# A helical minibinder against a GIY-YIG domain-containing protein

The target is a GIY-YIG domain-containing protein from the cyanobacterial order Nostocales, and the sequence shown may be just one of its domains.

Target sequence: MTEADIKEEAYKILEILISKPFSQCYCLTRDFKQLPTSPGIYAIKHKNEEILYIGKSGAIRARFRNGHNALTQAFFDRLDPADLRIATFVVTNRQIRQLSEIESLILQKVDKPKYNSRIPLVE

The starting design is a minibinder of 87 residues: NDDELFDAFWSQALRMLNLGMRLAEDEEEALALFEEFNEIDRALDGDRRRLARELLRYFENMRRAMPNPEMEREYERFERLYNRLMQ

This is the structural model for those sequences.
Amino acid sequence: MTEADIKEEAYKILEILISKPFSQCYCLTRDFKQLPTSPGIYAIKHKNEEILYIGKSGAIRARFRNGHNALTQAFFDRLDPADLRIATFVVTNRQIRQLSEIESLILQKVDKPKYNSRIPLVE
Amino acid sequence: NDDELFDAFWSQALRMLNLGMRLAEDEEEALALFEEFNEIDRALDGDRRRLARELLRYFENMRRAMPNPEMEREYERFERLYNRLMQ
């Protein structure tokens, strides 16, 4: 897969995550049973359609079940949990091998989401 | 629908915690509330009914410690979900 092909795939994935309406994203639940267990890219979205975090995982459900720091940071910022949902893209077997590069290309394309860096507790 | 009812109860529990943290005097108290909640959640993983009972106790204590009309309204909502879950 060429560098241009990987970029195109990454940008298609980003567009899918951006365009998924909040109402179609997965709600936050205690056990995250609705999330796929598969490898993929995910976004934490606000009901205003803002992307708050983009990440990758070899097992999306497990990533959230083990405690996700971006959700903890959103909670400390007093965001309403009902206003947060998760969009996912389950990758193909070919894409698994390039998951880190796909994530990196996505993050280079977007303005860095609020929780994709360490966020000071006090500004 | 039992999962849906529990998910609604859990969502309301998180709203109660968020509200308590907003009403806390400082960040140290807010962090302590957060850690106490997490201890209950971790200790009772796999036991929804006992978790629900301990969370009712936890938030009843919070309601009494933090008298506020919004806290009272959210606690009433939480208690109604609890009662439906436990019937």
């Amino acid at each position: 897969m060429t560098e241009a092909d990987i970029k195109e795939e990454a940008y298609k994935i980003l567009e899918i995550l951006i365009s998924k309406p909040f109402s179609q994203c997965y709600c936050l639940t205690r056990d995250f049973k609705q999330l796929p267990t598969s490898p993929g890219i995910y976004a934490i979205k606000h009901k205003n359609e803002e992307i708050l975090y983009i990440g990758k995982s070899g097992a999306i459900r497990a990533r959230f079940r083990n405690g996700h720091n971006a959700l903890t940071q959103a909670f400390f910022d007093r965001l309403d949990p009902a206003d947060l949902r998760i969009a996912t893209f389950v990758v193909t077997n070919r894409q698994i091998r390039q998951l880190s590069e796909i994530e990196s290309l996505i993050l280079q394309k977007v303005d860095k989401p609020k929780y994709n860096s360490r966020i000071p507790l006090v500004e | 629908n039992d999962d849906e009812l529990f998910d609604a109860f859990w969502s309301q529990a998180l709203r109660m915690l968020n509200l308590g943290m907003r009403l806390a005097e400082d960040e140290e108290e807010a962090l302590a509330l957060f850690e106490e909640f997490n201890e209950i959640d971790r200790a009772l993983d796999g036991d929804r009914r006992r978790l629900a009972r301990e969370l009712l106790r936890y938030f009843e204590n919070m309601r009494r410690a933090m008298p506020n009309p919004e806290m009272e309204r959210e606690y009433e909502r939480f208690e109604r979900l609890y009662n439906r879950l436990m019937q």

The site on the target has two parts. One is a polar loop carrying T29, R30, D31 and K33. The other is a helical surface formed by T72, F75 and F76, which continues into a loop from R78 to A82.

In the starting design, binder residues F6, W10, D41, D45 and L51 surround the target's R30. The binder's L17, N18, M21, L31 and F34 cover the target's phenylalanines, while its R15 and E27 form salt bridges with target D80 and R78, respectively. All structures and binding effects are computed, not measured. Each step alters the parent, meaning the best design so far, and every change is to the binder.

1. The L14→I/R15→E variant is predicted to bind the target far less tightly than the parent. In the parent's first helix, L14 rests against target P81 and R15 pairs with target D80. The variant cannot be placed reliably on the target, so its contacts are unknown. Glutamate may repel D80, and isoleucine may fit the proline poorly, but the effects cannot be separated.

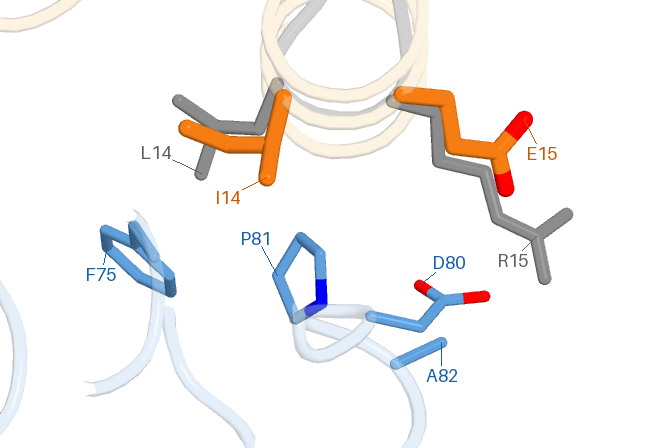
L14→I/R15→E beside target F75, D80, P81 and A82, with old side chains gray, new ones orange and target residues blue. Here and below, any dashes link polar atoms that lie close in one sampled model; the text counts only contacts that most of the models share.

2. With W10→K/R48→L in place, predicted binding falls sharply. The parent's W10 lies against target T29 and R30, while its R48, in the third helix, sits near the like charge of target K33. No dependable complex emerges for the variant. Lysine replaces a broad ring with a positive charge beside R30, which plausibly outweighs any relief from removing the binder's arginine.

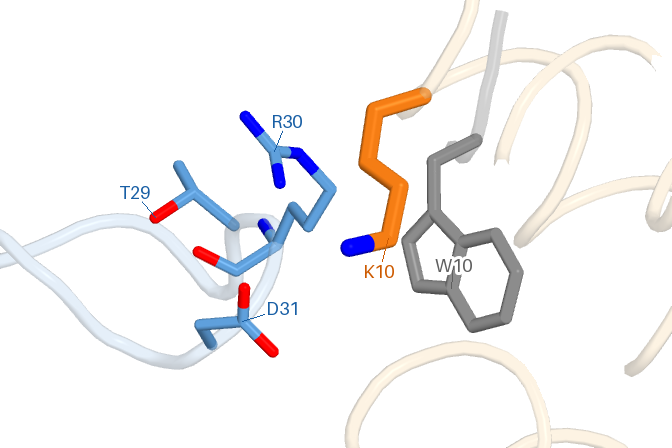
W10→K beside target T29, R30 and D31.

3. Under W10→L/F34→W, the interface is expected to become much weaker. These changes reach both parts of the site, since the parent's F34, in the second helix, meets target T72, F75 and F76. The variant's position is uncertain. Leucine may cover target R30 too sparsely, or tryptophan may crowd the phenylalanines.

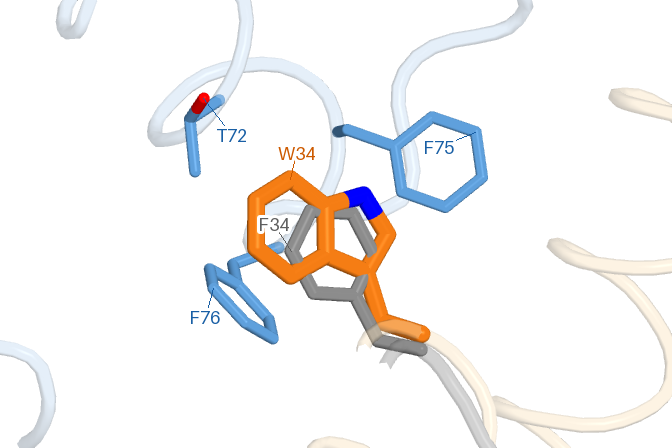
F34→W beside target T72, F75 and F76, with the variant superimposed on the parent's pose.

4. The N18→Y/M71→F variant is predicted to bind more tightly, and it becomes the parent. N18 touches target F75 and R78 and hydrogen-bonds to the backbone of L79. Tyrosine gives up that bond but extends the packing across target L79, D80 and P81. Elsewhere, binder S11 gains a hydrogen bond to the backbone of target L28, binder D41 packs against target R30, and binder D45 pairs with target R65. Position 71, in the fourth helix, makes no lasting contact before or after, so tyrosine is the likelier contributor, though it is not tested alone.

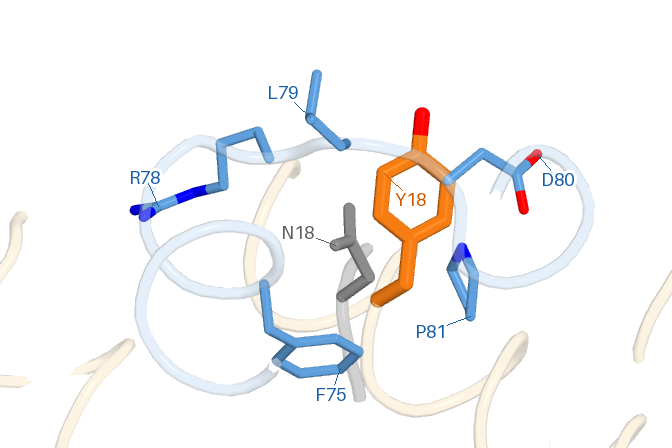
N18→Y beside target F75 and residues R78 to P81.

5. With F6→D/W10→E in place, computed binding drops steeply. Both of the parent's rings lie against target R30, and W10 also meets target T29. Acids might seem natural partners for arginine, yet the variant finds no convincing position. The aromatic surfaces probably provide packing that small carboxylates cannot replace.

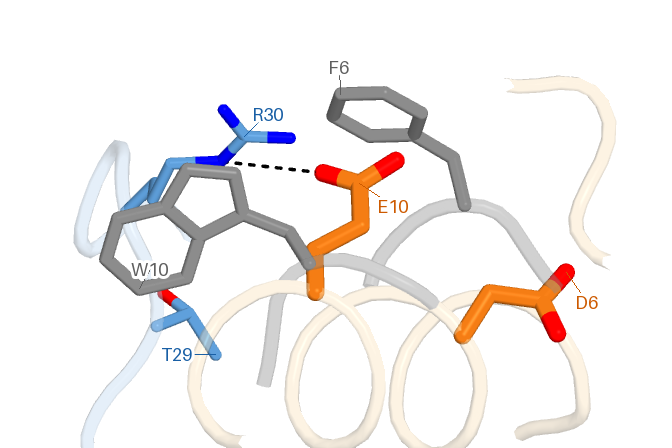
F6→D/W10→E beside target T29 and R30.

6. Under M21→L/N38→E, the modelled interface becomes far weaker. The parent's M21 lies across target F75 and F76, whereas its N38, in the second helix, has no persistent partner on the target. With no trustworthy structure for the variant, the contacts do not reveal which change is responsible.

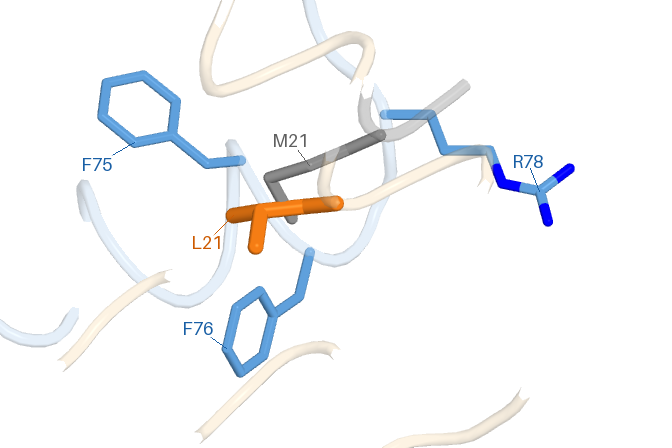
M21→L beside target F75, F76 and R78.

7. The Y18→H/R22→K variant is expected to bind more tightly than the parent, and both changes are carried forward. Histidine loses tyrosine's contact with target F75, but keeps the packing from R78 to P81 and restores the hydrogen bond to the L79 backbone. Lysine settles against target R78, which the parent's R22 only grazes. Either adjustment could account for the gain.

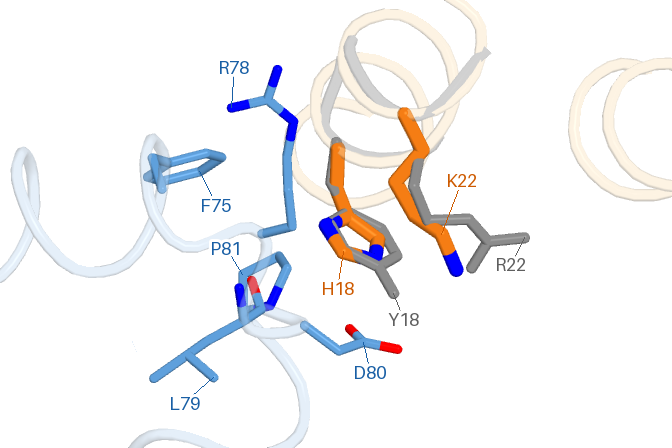
Y18→H/R22→K beside target F75 and residues R78 to P81.

8. With H18→Y/L31→Q in place, predicted binding rises greatly, giving a new parent. Tyrosine again trades the backbone hydrogen bond for contact with target F75. In the second helix, glutamine meets target F76 just as leucine does. This design differs from that of step 4 only by K22 and Q31, so one or both must contribute to its advantage over that design, although the contacts do not explain the size of the gain.

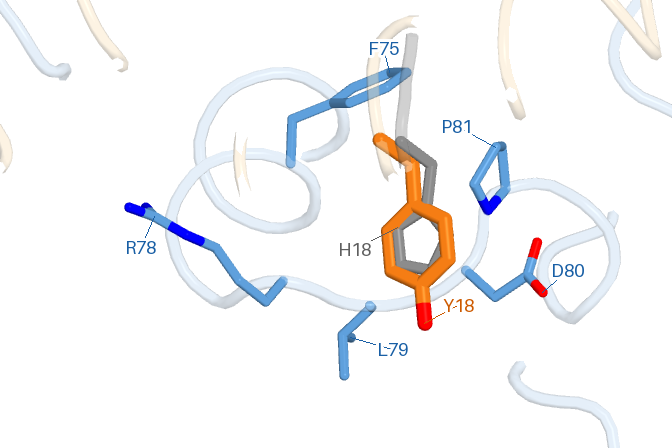
H18→Y beside target F75 and residues R78 to P81.

9. Under L17→M/Y18→L, the interface is predicted to weaken greatly. The parent's L17 and Y18 both touch target F75, and the tyrosine also spans the adjoining loop. The variant has no reliable bound arrangement. Reshaping these neighbours together may spoil the fit around F75, but neither can be singled out.

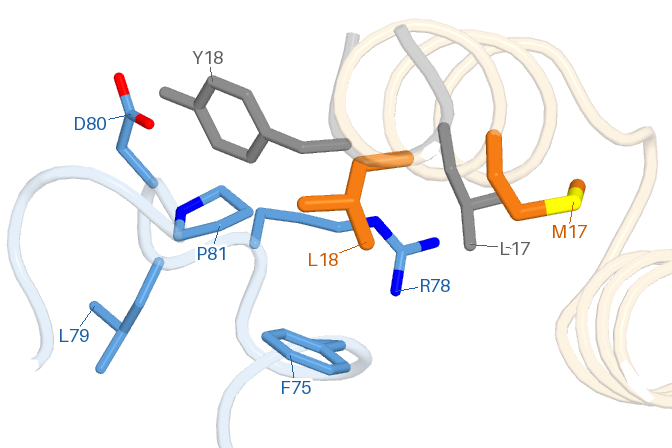
L17→M/Y18→L beside target F75 and residues R78 to P81.

10. The M21→I/E35→L variant is predicted to bind less tightly than the parent. M21 covers target F75 and F76 and makes a backbone hydrogen bond with R78. Isoleucine touches F75 and R78 but loses that bond and the contact with F76, which binder A30 now meets. In the second helix, leucine removes a like-charge encounter with target E123 and touches V122 instead. That exchange looks harmless, which casts suspicion on the shorter, branched isoleucine.

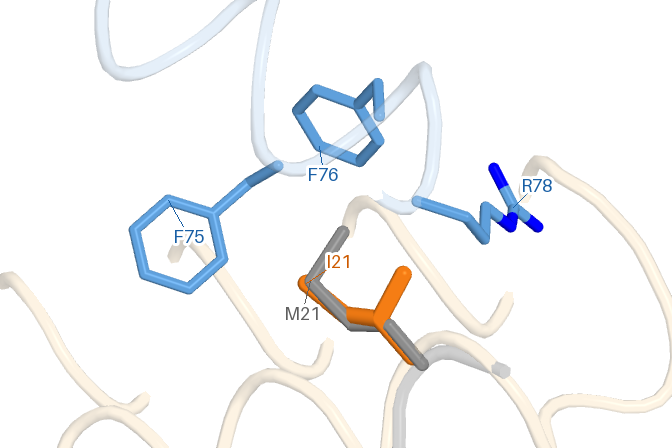
M21→I beside target F75, F76 and R78.

11. With D3→E/R48→E in place, computed binding stays about level, and the parent is retained. Binder position 3 goes from no regular contact to brushing target K33. Reversing the charge at 48 removes a repulsion with K33 but turns a salt bridge with target D31 into a like-charge encounter. Binder D45 also loses its bridge to target R30. These effects may cancel, or each may matter little.

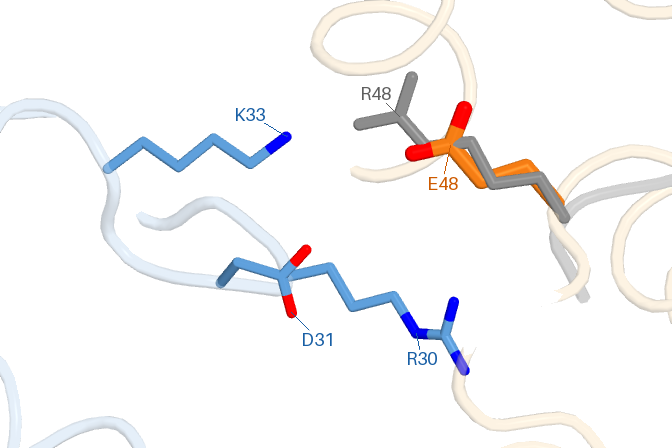
R48→E beside target R30, D31 and K33.

12. Under M21→I/E27→M, the interface is expected to become much weaker. Here isoleucine keeps only target F76, losing F75 and the backbone hydrogen bond with R78. Methionine at 27 gives up glutamate's salt bridge to R78 and leans on F76, as does binder A30. Added nonpolar contact at F76 apparently cannot make up for the losses at F75 and R78.

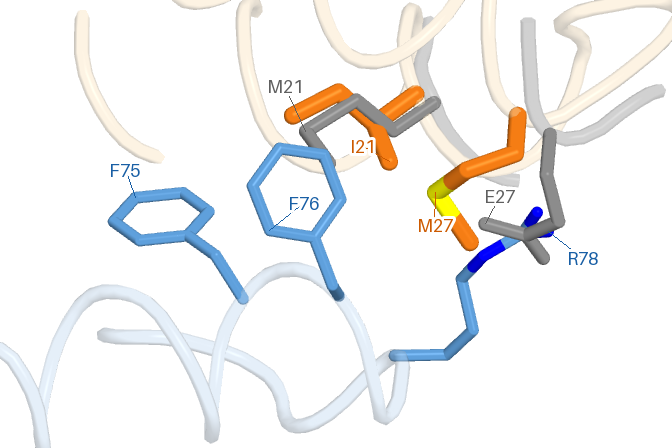
M21→I/E27→M beside target F75, F76 and R78.

13. The L17→F/K22→R variant is modelled as binding less tightly than the parent. Each position keeps its partner, target F75 for 17 and target R78 for 22. However, the binder's L14, Y18 and M21 all lose contact with F75. The larger ring may hold its neighbours away, although the return to arginine could also contribute.

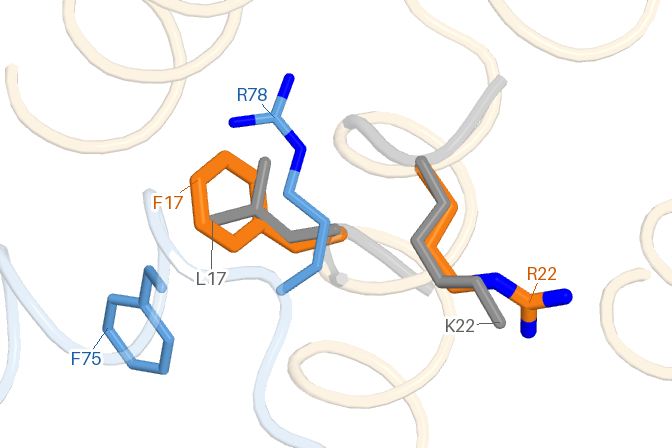
L17→F/K22→R beside target F75 and R78.

14. With Y18→V/M21→L in place, predicted binding is about unchanged, and the parent stays. Valine retains target F75, R78 and P81 but not L79 or D80. Leucine keeps F75 and the backbone hydrogen bond with R78 but leaves F76. Binder L14 and L17 also lose target F75, and binder Q31 loses F76. The contacts do not explain this tolerance, but neither tyrosine nor methionine appears indispensable.

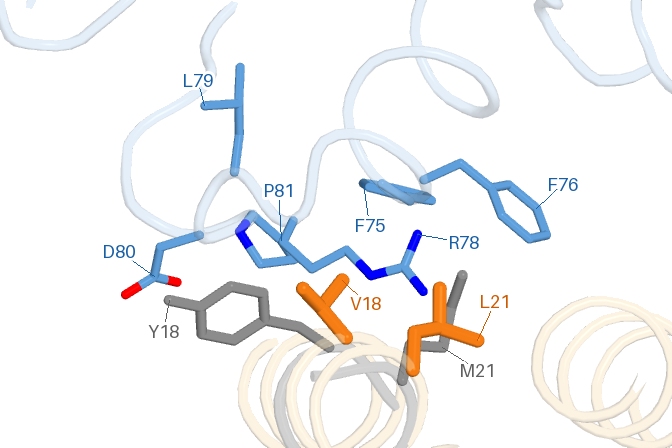
Y18→V/M21→L beside target F75, F76 and residues R78 to P81.

15. Under A30→L/L51→I, the computed interface becomes far weaker. Binder A30 only skims target F76 and R78, whereas leucine presses on F76. Position 51 stays against target R30, where binder D41 adds packing. Meanwhile, the binder's L17 and Y18 lose target F75, suggesting that extra bulk in the second helix may lever the first away. A cost from isoleucine cannot be excluded.

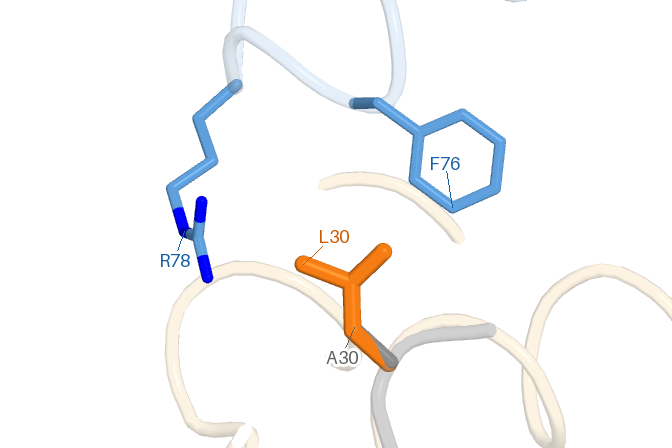
A30→L beside target F76 and R78.

16. The Y18→N/D45→E variant is predicted to bind far less tightly than the parent. Asparagine regains the hydrogen bond to the backbone of target L79 but covers less of that loop. In a binder loop, D45 bridges target R30 and R65, while the longer glutamate pairs only with R65. A new backbone hydrogen bond from binder L44 to target R30 seems insufficient compensation.

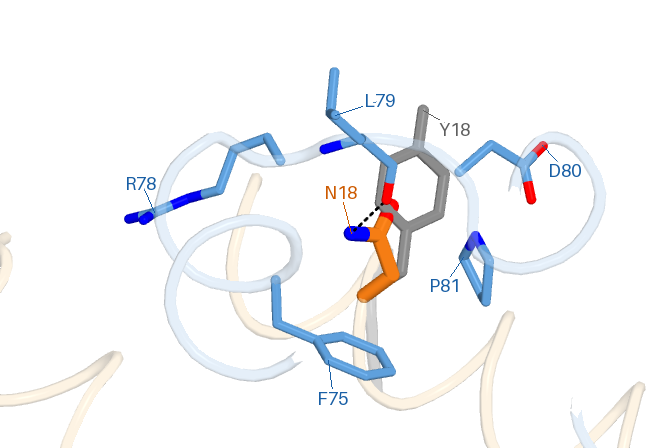
Y18→N beside target F75 and residues R78 to P81.

17. With W10→D/Y18→L in place, modelled binding falls a long way. One change removes the ring against target T29 and R30, the other the ring against target F75 and the following loop. The new contacts cannot be assigned with confidence. Losing broad packing in both parts of the site is a plausible cause.

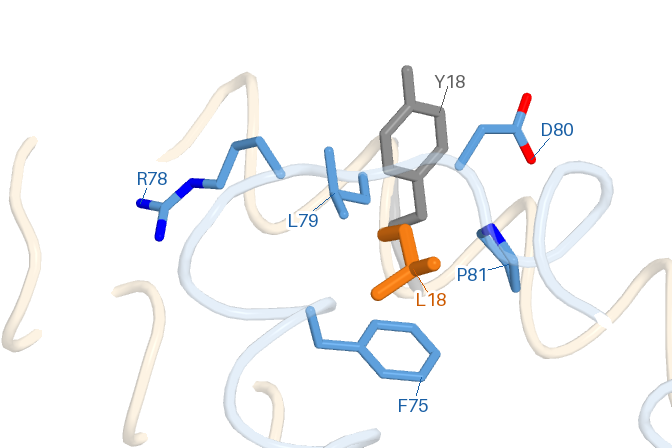
Y18→L beside target F75 and residues R78 to P81, with the variant superimposed on the parent's pose.

18. Under Y18→N/L51→E, the interface is expected to weaken greatly. Asparagine bonds to the backbone of target L79, but of tyrosine's packing partners it keeps only P81. Glutamate exchanges leucine's packing against target R30 for a salt bridge. Binder S11 gains a hydrogen bond to the target's L28 backbone, and binder D41 gains packing against R30. The new polar interactions probably fail to repay the lost nonpolar contact and the cost of shedding water.

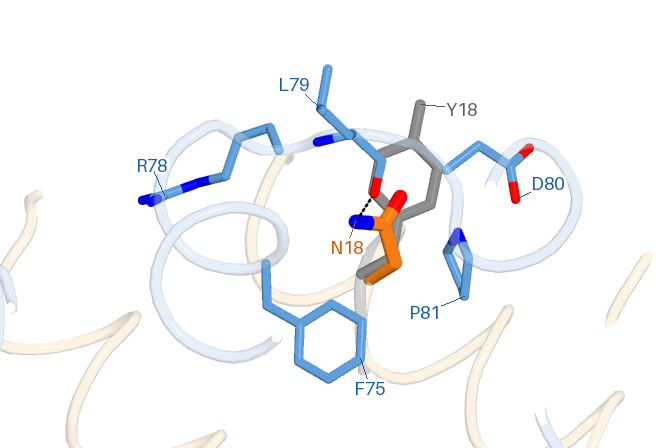
Y18→N beside target F75 and residues R78 to P81.

The best design is the one from step 8, which carries N18→Y/R22→K/L31→Q/M71→F relative to the start. It is predicted to bind far more strongly than the starting design, with a confidently modelled interface.

Final sequence: NDDELFDAFWSQALRMLYLGMKLAEDEEEAQALFEEFNEIDRALDGDRRRLARELLRYFENMRRAMPNPEFEREYERFERLYNRLMQ

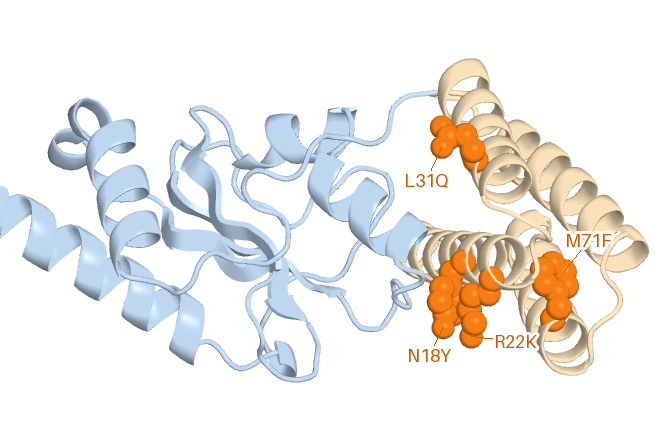
The whole final complex, with the target pale blue, the binder pale orange and side chains that differ from the start shown as orange spheres.

At the target's R30, the predictions favor an aromatic and aliphatic enclosure, supplied by binder F6, W10 and L51, with the acids D41 and D45 alongside. Every variant that replaces W10 or puts a charge at 6 or 51 fares much worse, although each carries another change as well. Charge at binder position 48 appears more negotiable.

At the target's F75 and F76, the predictions favor a close-fitting nonpolar surface from binder L14, L17, M21 and F34, accompanied by Q31. Tyrosine at binder position 18 extends that surface over the target's loop, though histidine and valine are workable in particular combinations. Position 21 suits methionine, or leucine when paired with valine at 18. Around the edge, the favored design keeps binder R15 opposite target D80, and binder E27 and K22 beside target R78. With the caution that paired changes require, the predictions argue against extra bulk at binder positions 17, 30 and 34, isoleucine at 21, and giving up broad packing to gain a hydrogen bond or salt bridge.